# Fitting an antibody Fv to a cadherin domain-containing protein

The target, a cadherin domain-containing protein from Helicina, poses a problem of mixed chemistry. Its site is built largely of strands, where small hydrophobic side chains lie among charged and polar ones. A binder must cover the former while compensating the latter for the water they lose.

Target sequence: MATPANIGVNNHKNVLTFDRTSSDLKDLKDRNFSFTIVDAGDGQSQAEFQIADNNGQVLRKNVSKPFPAGAIQKKSAKLTKDAYVVEVKKQSNITLDDYF

Starting Fv: VH: DVQLQESGPSLVKPSQTLSLTCSVTGDSINEGFWSWIRKFPGNRLEYMGFVFYNGLTNYNPSLKSRISITRDTSKNQYYLDLNSVTTEDTATYYCANLQKGYWGQGTLVTVSA VL: DIVLTQSPATLSVTPGNSVSLSCRASQSVEQFLHWYQQKSHESPRLLIKYGIYRQSGIPSRFSGSGSGTDFTLSINSVETEDFGMYFCQQDLNRPVTFGGGTKLEIK

Folding the sequences together gives this model.
């Protein structure tokens, strides 16, 4: 059964961090993590995050609140020792904490 | 515009392998989850499995010993192989990316002697 | 496997009237329940994601509600183009599963 991931927000650096320190997550690789922007209607998008094990079973899953389409875009993602780190490009009037 | 198109045989004999191709245009299979789903007579939908852009796969346990989903990123295609088919595998087969809401038009495959 | 039970199996309605379609999950799927329409000879069309978010191009007469185990798709003032099959689908737990469908037909 999947559970929500712990999400850190750094609005100044345009970074979202997804904690991976739990024992069920710490040995996973970049390929097990997914961050995708999806359509939410009404000129809006949502961001979906997922961690799956090597058998493809979902371990953690989140979806953001809707934000204006184009207002937040994935720039890069990197797996570190303690977190999956997603760098975004955002419009200047966006506060990431409002959506994550 | 994104299009997914299934191709392959419409008739397969029992005990053979059903092989289908999904050709994707307008988007790259180098990101996201790329799935096969089938619809049986009587409107029951069954999720068969996916291949993730990096090669990770997940298969419905009901099909695990018989199913293989592979990809060829240079052709922007992904594939279904379903081994040892029976008449119970007669269905319309769809390729899909459910996260993004993409579906192919579907291809009916009949398994018959 | 998470079982999605849709009711009723068939729903007859006169155009202009409103209807509600039910989807019940055998265990919580949180907000990860999605609604599709499938008309004859067409592929499924995504209507609602995450229980409540109407997708681009979907008429405002469609709305979704619920979370956890009980979800409802509402169609306000049904139009003739709305007749067909409706499916719910969850992707919180693998394997992904679909409901058995509700057939919406003209009364």
């Amino acid at each position: 059964m999947a559970t929500p991931a712990n999400i850190g927000v750094n609005n100044h650096k345009n970074v979202l961090t997804f904690d991976r320190t739990s024992s069920d997550l710490k040995d996973l690789k970049d390929r097990n993590f997914s961050f995708t922007i999806v359509d939410a209607g009404d000129g809006q998008s949502q961001a979906e995050f997922q961690i799956a094990d090597n058998n493809g079973q979902v371990l953690r899953k989140n979806v953001s609140k809707p934000f204006p389409a184009g207002a937040i875009q994935k720039k890069s993602a990197k797996l570190t020792k303690d977190a999956y780190v997603v760098e975004v490009k955002k419009q200047s009037n966006i506060t990431l904490d409002d959506y994550f | 515009d994104v299009q997914l198109q299934e191709s392959g045989p419409s008739l397969v004999k029992p005990s053979q392998t059903l092989s289908l191709t999904c050709s994707v245009t307008g988007d790259s299979i180098n990101e996201g989850f790329w799935s096969w789903i089938r619809k049986f007579p009587g409107n029951r939908l069954e999720y068969m499995g996916f291949v993730f852009y990096n090669g990770l796969t997940n298969y419905n346990p009901s099909l695990k010993s018989r199913i293989s989903i592979t990809r060829d990123t240079s052709k922007n295609q992904y594939y279904l192989d379903l081994n040892s088919v029976t008449t119970e595998d007669t269905a319309t087969y769809y390729c899909a990316n459910l996260q993004k809401g993409y579906w192919g038009q579907g291809t009916l495959v009949t398994v018959s002697a | 496997d998470i079982v999605l039970t849709q009711s009723p199996a068939t729903l007859s309605v006169t155009p202009g009237n409103s209807v509600s379609l039910s989807c019940r999950a055998s265990q919580s799927v949180e907000q990860f329940l999605h609604w599709y329409q499938q008309k004859s000879h067409e592929s499924p069309r995504l209507l609602i994601k995450y229980g409540i978010y109407r997708q681009s191009g979907i008429p405002s007469r469609f709305s979704g509600s619920g979370s956890g185990t009980d979800f409802t798709l509402s169609i306000n003032s049904v139009e003739t183009e709305d007749f067909g099959m409706y499916f719910c689908q969850q992707d919180l737990n693998r394997p992904v599963t679909f409901g058995g469908g509700t057939k919406l037909e003209i009364k």

All structures and outcomes here are computed predictions, untested by experiment. Numbering is sequential along each chain. Binder residues are marked VH or VL, and unmarked residues belong to the target. Each mutant is built on and compared with the best design so far, called the reference.

## 1. VL Arg54Tyr

VL Arg54, in CDR-L2, forms a salt bridge with target Asp42. The mutant is expected to bind far less avidly than the reference. No reliable pose emerges, plausibly because neutral tyrosine cannot replace the charge pairing.

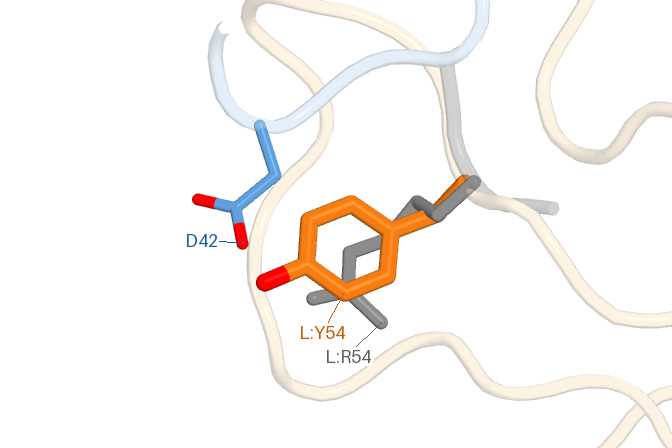
VL Arg54Tyr beside target Asp42, with the old side chain gray, the new one orange and the target blue. Dashes in these pictures mark polar contacts in a single prediction; the text counts only contacts that most of the models share.

## 2. VH Asn54Trp

VH Asn54, in CDR-H2, rests against target Arg31 and hydrogen-bonds to its backbone. The predicted hold is neither tighter nor looser, so the reference stays. Tryptophan lies against Arg31 without the hydrogen bond, while VL Glu30 gains contact with target Pro4. These changes may cancel.

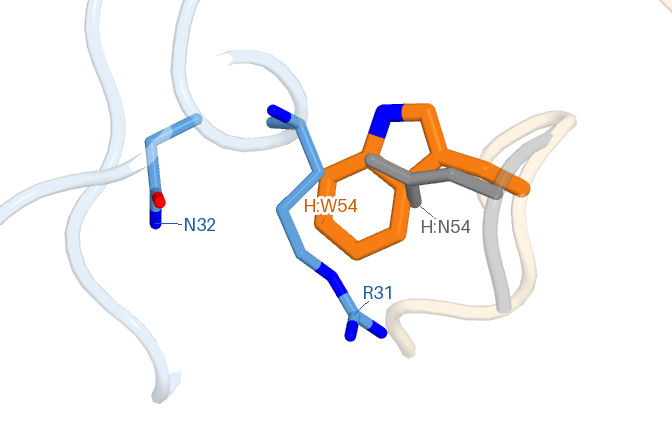
VH Asn54Trp with target Arg31 and Asn32.

## 3. VH Phe52Tyr + VL Phe32Arg

VH Phe52, in CDR-H2, contacts target Ser34, and VL Phe32, in CDR-L1, covers Lys61, Asn62 and Val63. With these substitutions, the modelled complex weakens greatly. Its geometry is uncertain. Arginine near target Lys61 could be repelled, but neither substitution is tested alone.

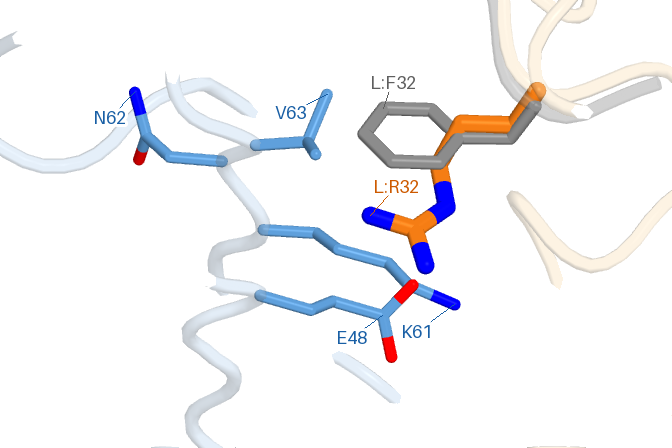
VL Phe32Arg overlaid on the reference pose, with target Glu48, Lys61, Asn62 and Val63.

## 4. VH Gln99Asn + VL Ser56Thr

VH Gln99, in CDR-H3, touches target Thr36 and hydrogen-bonds to Glu48, while VL Ser56, in CDR-L2, hydrogen-bonds to Asp39. Predicted affinity decreases sharply, and the binder cannot be placed reliably. Both changes look conservative, yet the shorter asparagine may miss its partner, or threonine's extra methyl may crowd its neighbours.

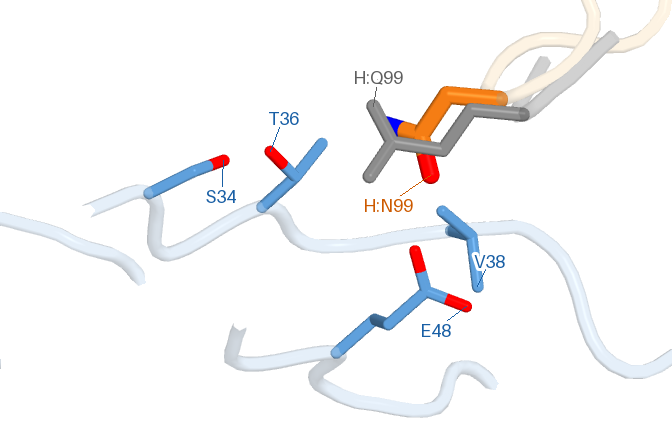
VH Gln99Asn overlaid on the reference pose, with target Ser34, Thr36, Val38 and Glu48.

## 5. VL Ser28Arg + VL Tyr53Ser

VL Ser28, in CDR-L1, grazes target Met1, and VL Tyr53, in CDR-L2, lies against Gln46 and Pro66. Computationally, the mutant binds very unfavorably compared with the reference, with no dependable pose. Aromatic rings often sit well on proline, so losing this one is a possible cause, though the added arginine may contribute.

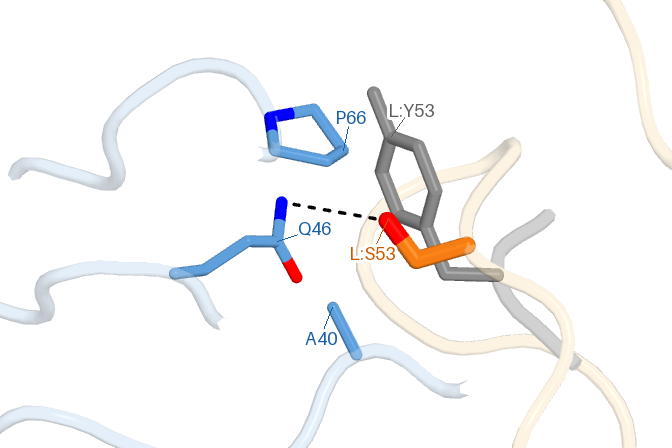
VL Tyr53Ser with target Ala40, Gln46 and Pro66.

## 6. VL Tyr50Ile

VL Tyr50, in CDR-L2, contacts target Gln46 and Val63 and hydrogen-bonds to Glu48. The mutant is predicted to bind much less avidly. Its contacts are unresolved, but isoleucine has neither a flat ring nor a hydroxyl and probably fills neither role.

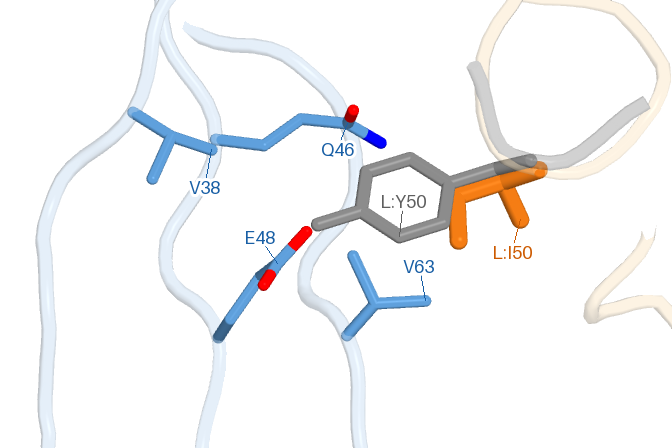
VL Tyr50Ile with target Val38, Gln46, Glu48 and Val63.

## 7. VH Tyr53Lys

VH Tyr53, in CDR-H2, only brushes target Asp30. With lysine, the computed hold is far looser. No trustworthy pose appears despite the opposite charge nearby, and so slight an original contact does not explain the loss.

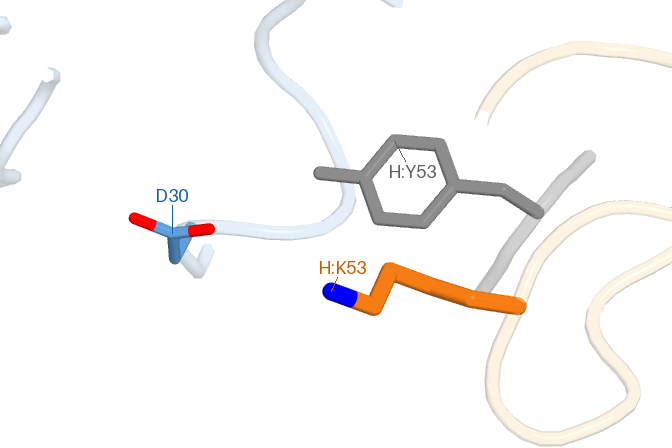
VH Tyr53Lys overlaid on the reference pose, with target Asp30.

## 8. VH Phe33Thr

VH Phe33, in CDR-H1, lightly touches target Ser34 and Gln50. Owing to this substitution, the modelled complex weakens severely and has no well-defined arrangement. The ring may support neighbouring binder loops, a role that target contacts would not reveal.

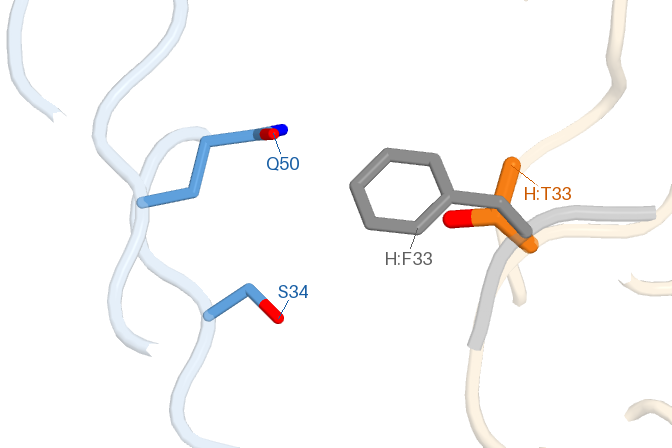
VH Phe33Thr overlaid on the reference pose, with target Ser34 and Gln50.

## 9. VH Asn58Arg

VH Asn58, in CDR-H2, hydrogen-bonds to the backbone of target Asn55 and sits against Gly56. Predicted affinity falls steeply, leaving the pose uncertain. A short amide suits a close approach to backbone, and arginine is probably too long to reproduce it.

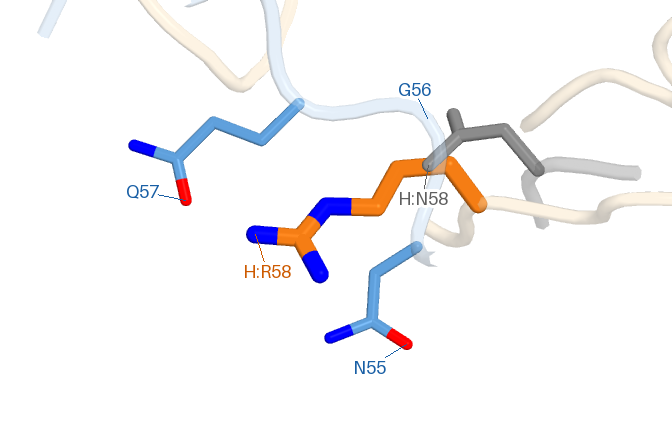
VH Asn58Arg with target Asn55, Gly56 and Gln57.

## 10. VL Tyr53Leu

VL Tyr53, which meets target Gln46 and Pro66, now changes alone. In the calculation, the mutant binds far less favorably than the reference, which is still the starting design. No convincing pose is found. Hydrophobicity alone seems insufficient here, and a need for tyrosine's shape would also fit mutant 5.

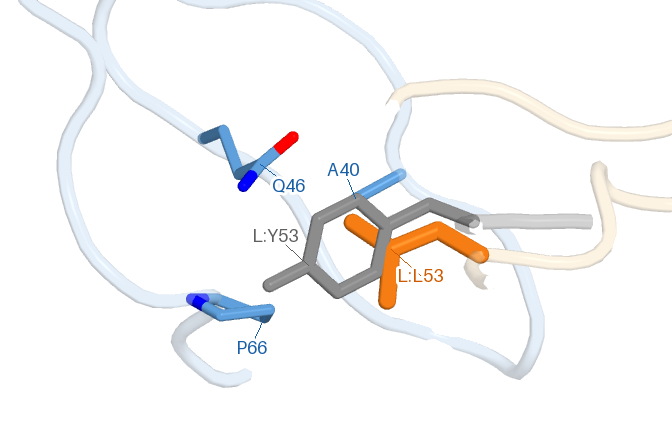
VL Tyr53Leu with target Ala40, Gln46 and Pro66.

## 11. VH Thr57Ile

VH Thr57, in CDR-H2, skims target Asn55 and Gly56. The mutant is expected to bind more avidly, and it becomes the reference. Isoleucine touches the same residues just as lightly, so the contacts leave the gain unexplained.

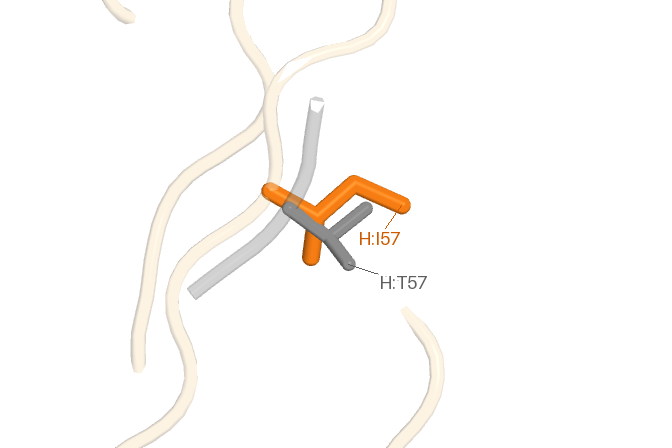
VH Thr57Ile, with no target residue near enough to be drawn.

## 12. VL Arg94Tyr

VL Arg94, in CDR-L3, hydrogen-bonds to target Gln50 and the Gly56 backbone, and lies along Gln57 and Val58. The predicted hold is tighter, and the substitution is carried forward.

Tyrosine gives up those hydrogen bonds, stays against Val58 and bonds to Gln57 through its own backbone. Elsewhere, VH Asn54 recovers its starting hydrogen bond to the target Arg31 backbone. A neutral ring may cover valine at a lower desolvation cost than arginine does.

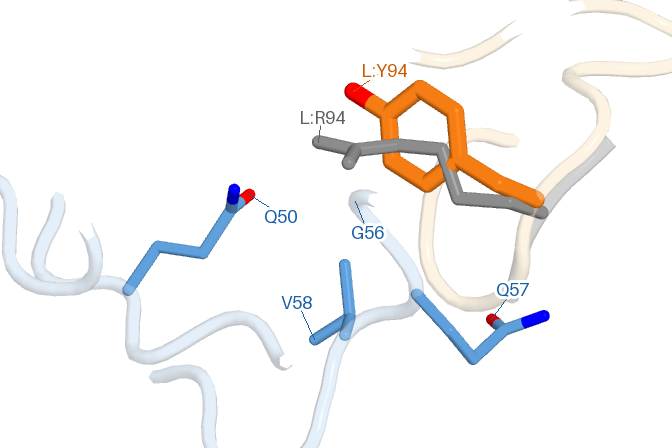
VL Arg94Tyr with target Gln50, Gly56, Gln57 and Val58.

## 13. VL Glu30Asp

VL Glu30, in CDR-L1, makes glancing contact with target Ala2, Thr3, Pro4 and Lys61. The modelled complex stays about as stable as before, and the reference is unchanged. The shorter aspartate has no persistent target contact, suggesting that those touches contribute little.

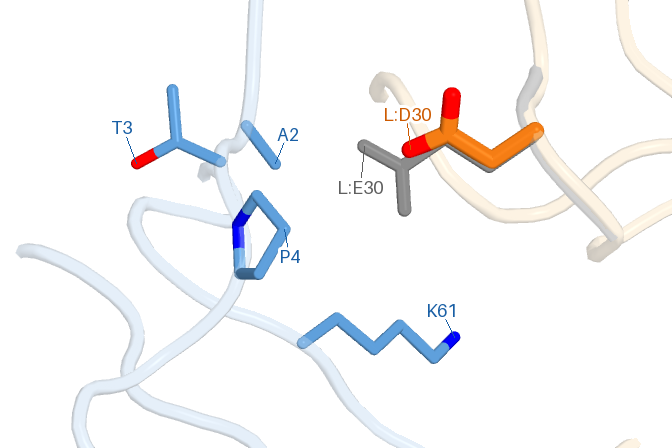
VL Glu30Asp with target Ala2, Thr3, Pro4 and Lys61.

## 14. VH Leu56Phe

VH Leu56, in CDR-H2, nestles against target Asn54 and Gly56. Predicted affinity decreases, so leucine stays. Phenylalanine keeps target Asn54 but trades Gly56 for Arg31. Meanwhile VH Gln99 loses its packing against target Val38, as does VL Leu92 against Lys61. The larger ring may shift how the whole Fv sits.

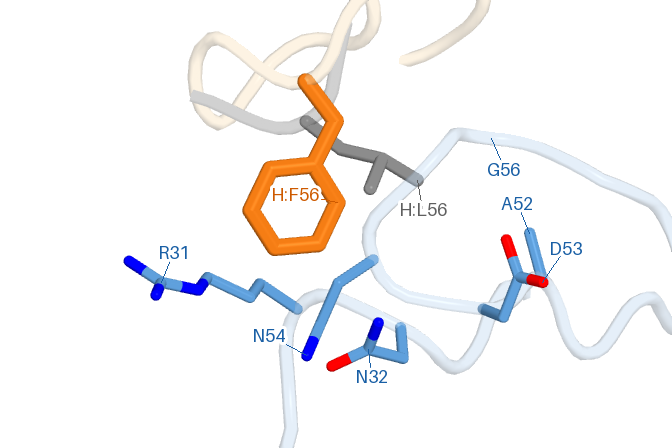
VH Leu56Phe with target residues including Arg31, Asn54 and Gly56.

## 15. VH Phe52Asn + VH Lys100Phe

VH Phe52 rests on target Ser34, while VH Lys100, in CDR-H3, scarcely reaches Thr36 and Val38. Computationally, the mutant binds more favorably than the reference and replaces it.

VH Phe100 now covers Thr36 and Val38, and VH Gln99 loses its contact with Val38. VH Asn52 takes over the hydrogen bond to the Arg31 backbone from VH Asn54. A ring plausibly suits the methyl groups of threonine and valine better than lysine does, but the contributions of the two substitutions cannot be separated.

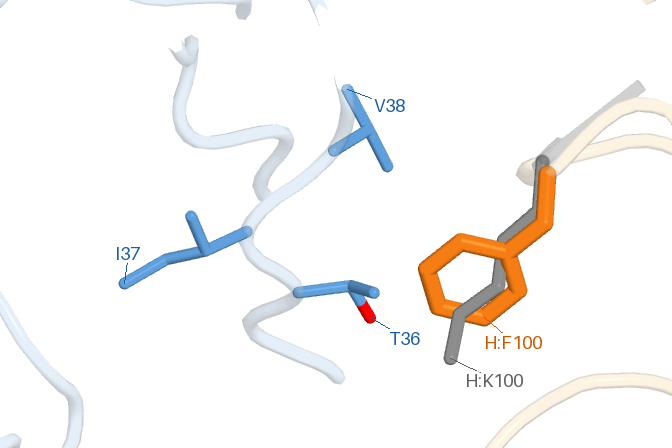
VH Lys100Phe with target Thr36, Ile37 and Val38.

## 16. VL Gln31Lys

VL Gln31, in CDR-L1, leans on target Val63. The mutant is expected to bind about as avidly as the reference, which is retained. Lysine finds no lasting partner, and VH Asn52 loses its hydrogen bond to the target Arg31 backbone. Neither contact appears decisive.

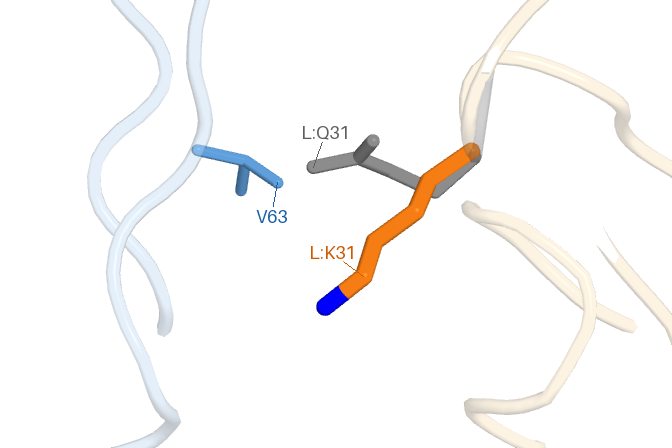
VL Gln31Lys with target Val63.

## The resulting design and the target's preferences

The best design is mutant 15, carrying VH Phe52Asn + VH Thr57Ile + VH Lys100Phe + VL Arg94Tyr. It is predicted to bind far better than the start, with a confidently modelled interface.

Final Fv: VH: DVQLQESGPSLVKPSQTLSLTCSVTGDSINEGFWSWIRKFPGNRLEYMGFVNYNGLINYNPSLKSRISITRDTSKNQYYLDLNSVTTEDTATYYCANLQFGYWGQGTLVTVSA VL: DIVLTQSPATLSVTPGNSVSLSCRASQSVEQFLHWYQQKSHESPRLLIKYGIYRQSGIPSRFSGSGSGTDFTLSINSVETEDFGMYFCQQDLNYPVTFGGGTKLEIK

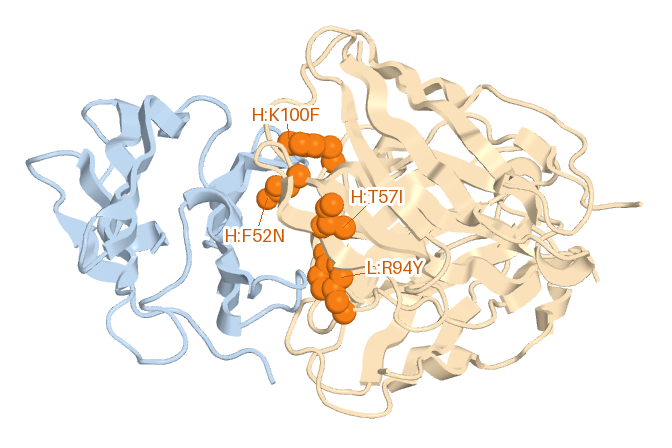
The whole final complex, with the target pale blue, the binder pale orange and side chains that differ from the start as orange spheres.

The predictions favor aromatic rings over the target's small hydrophobic patches: VL Tyr50 and VL Phe32 at Val63, VL Tyr53 at Pro66, VL Tyr94 at Val58, and VH Phe100, introduced together with VH Asn52, at Thr36 and Val38. They also favor isoleucine at VH 57 and keeping VH Phe33 and VH Tyr53, although these positions initially make little contact.

Around the rings, the models favor polar groups of suitable reach: VH Asn58 at the Asn55 backbone, VH Gln99 and VL Tyr50 at Glu48, and VL Ser56 at Asp39. VL Asp91, never varied, pairs with target Lys61. Arginine is preferred to tyrosine at VL 54, even though its salt bridge is not among the final contacts.

The predictions argue against replacing the rings at VL 50, VL 53, VH 33 and VH 53 with the nonaromatic residues tried, enlarging VH 56 or VH 58, and adding a positive charge merely because an acidic target residue lies nearby.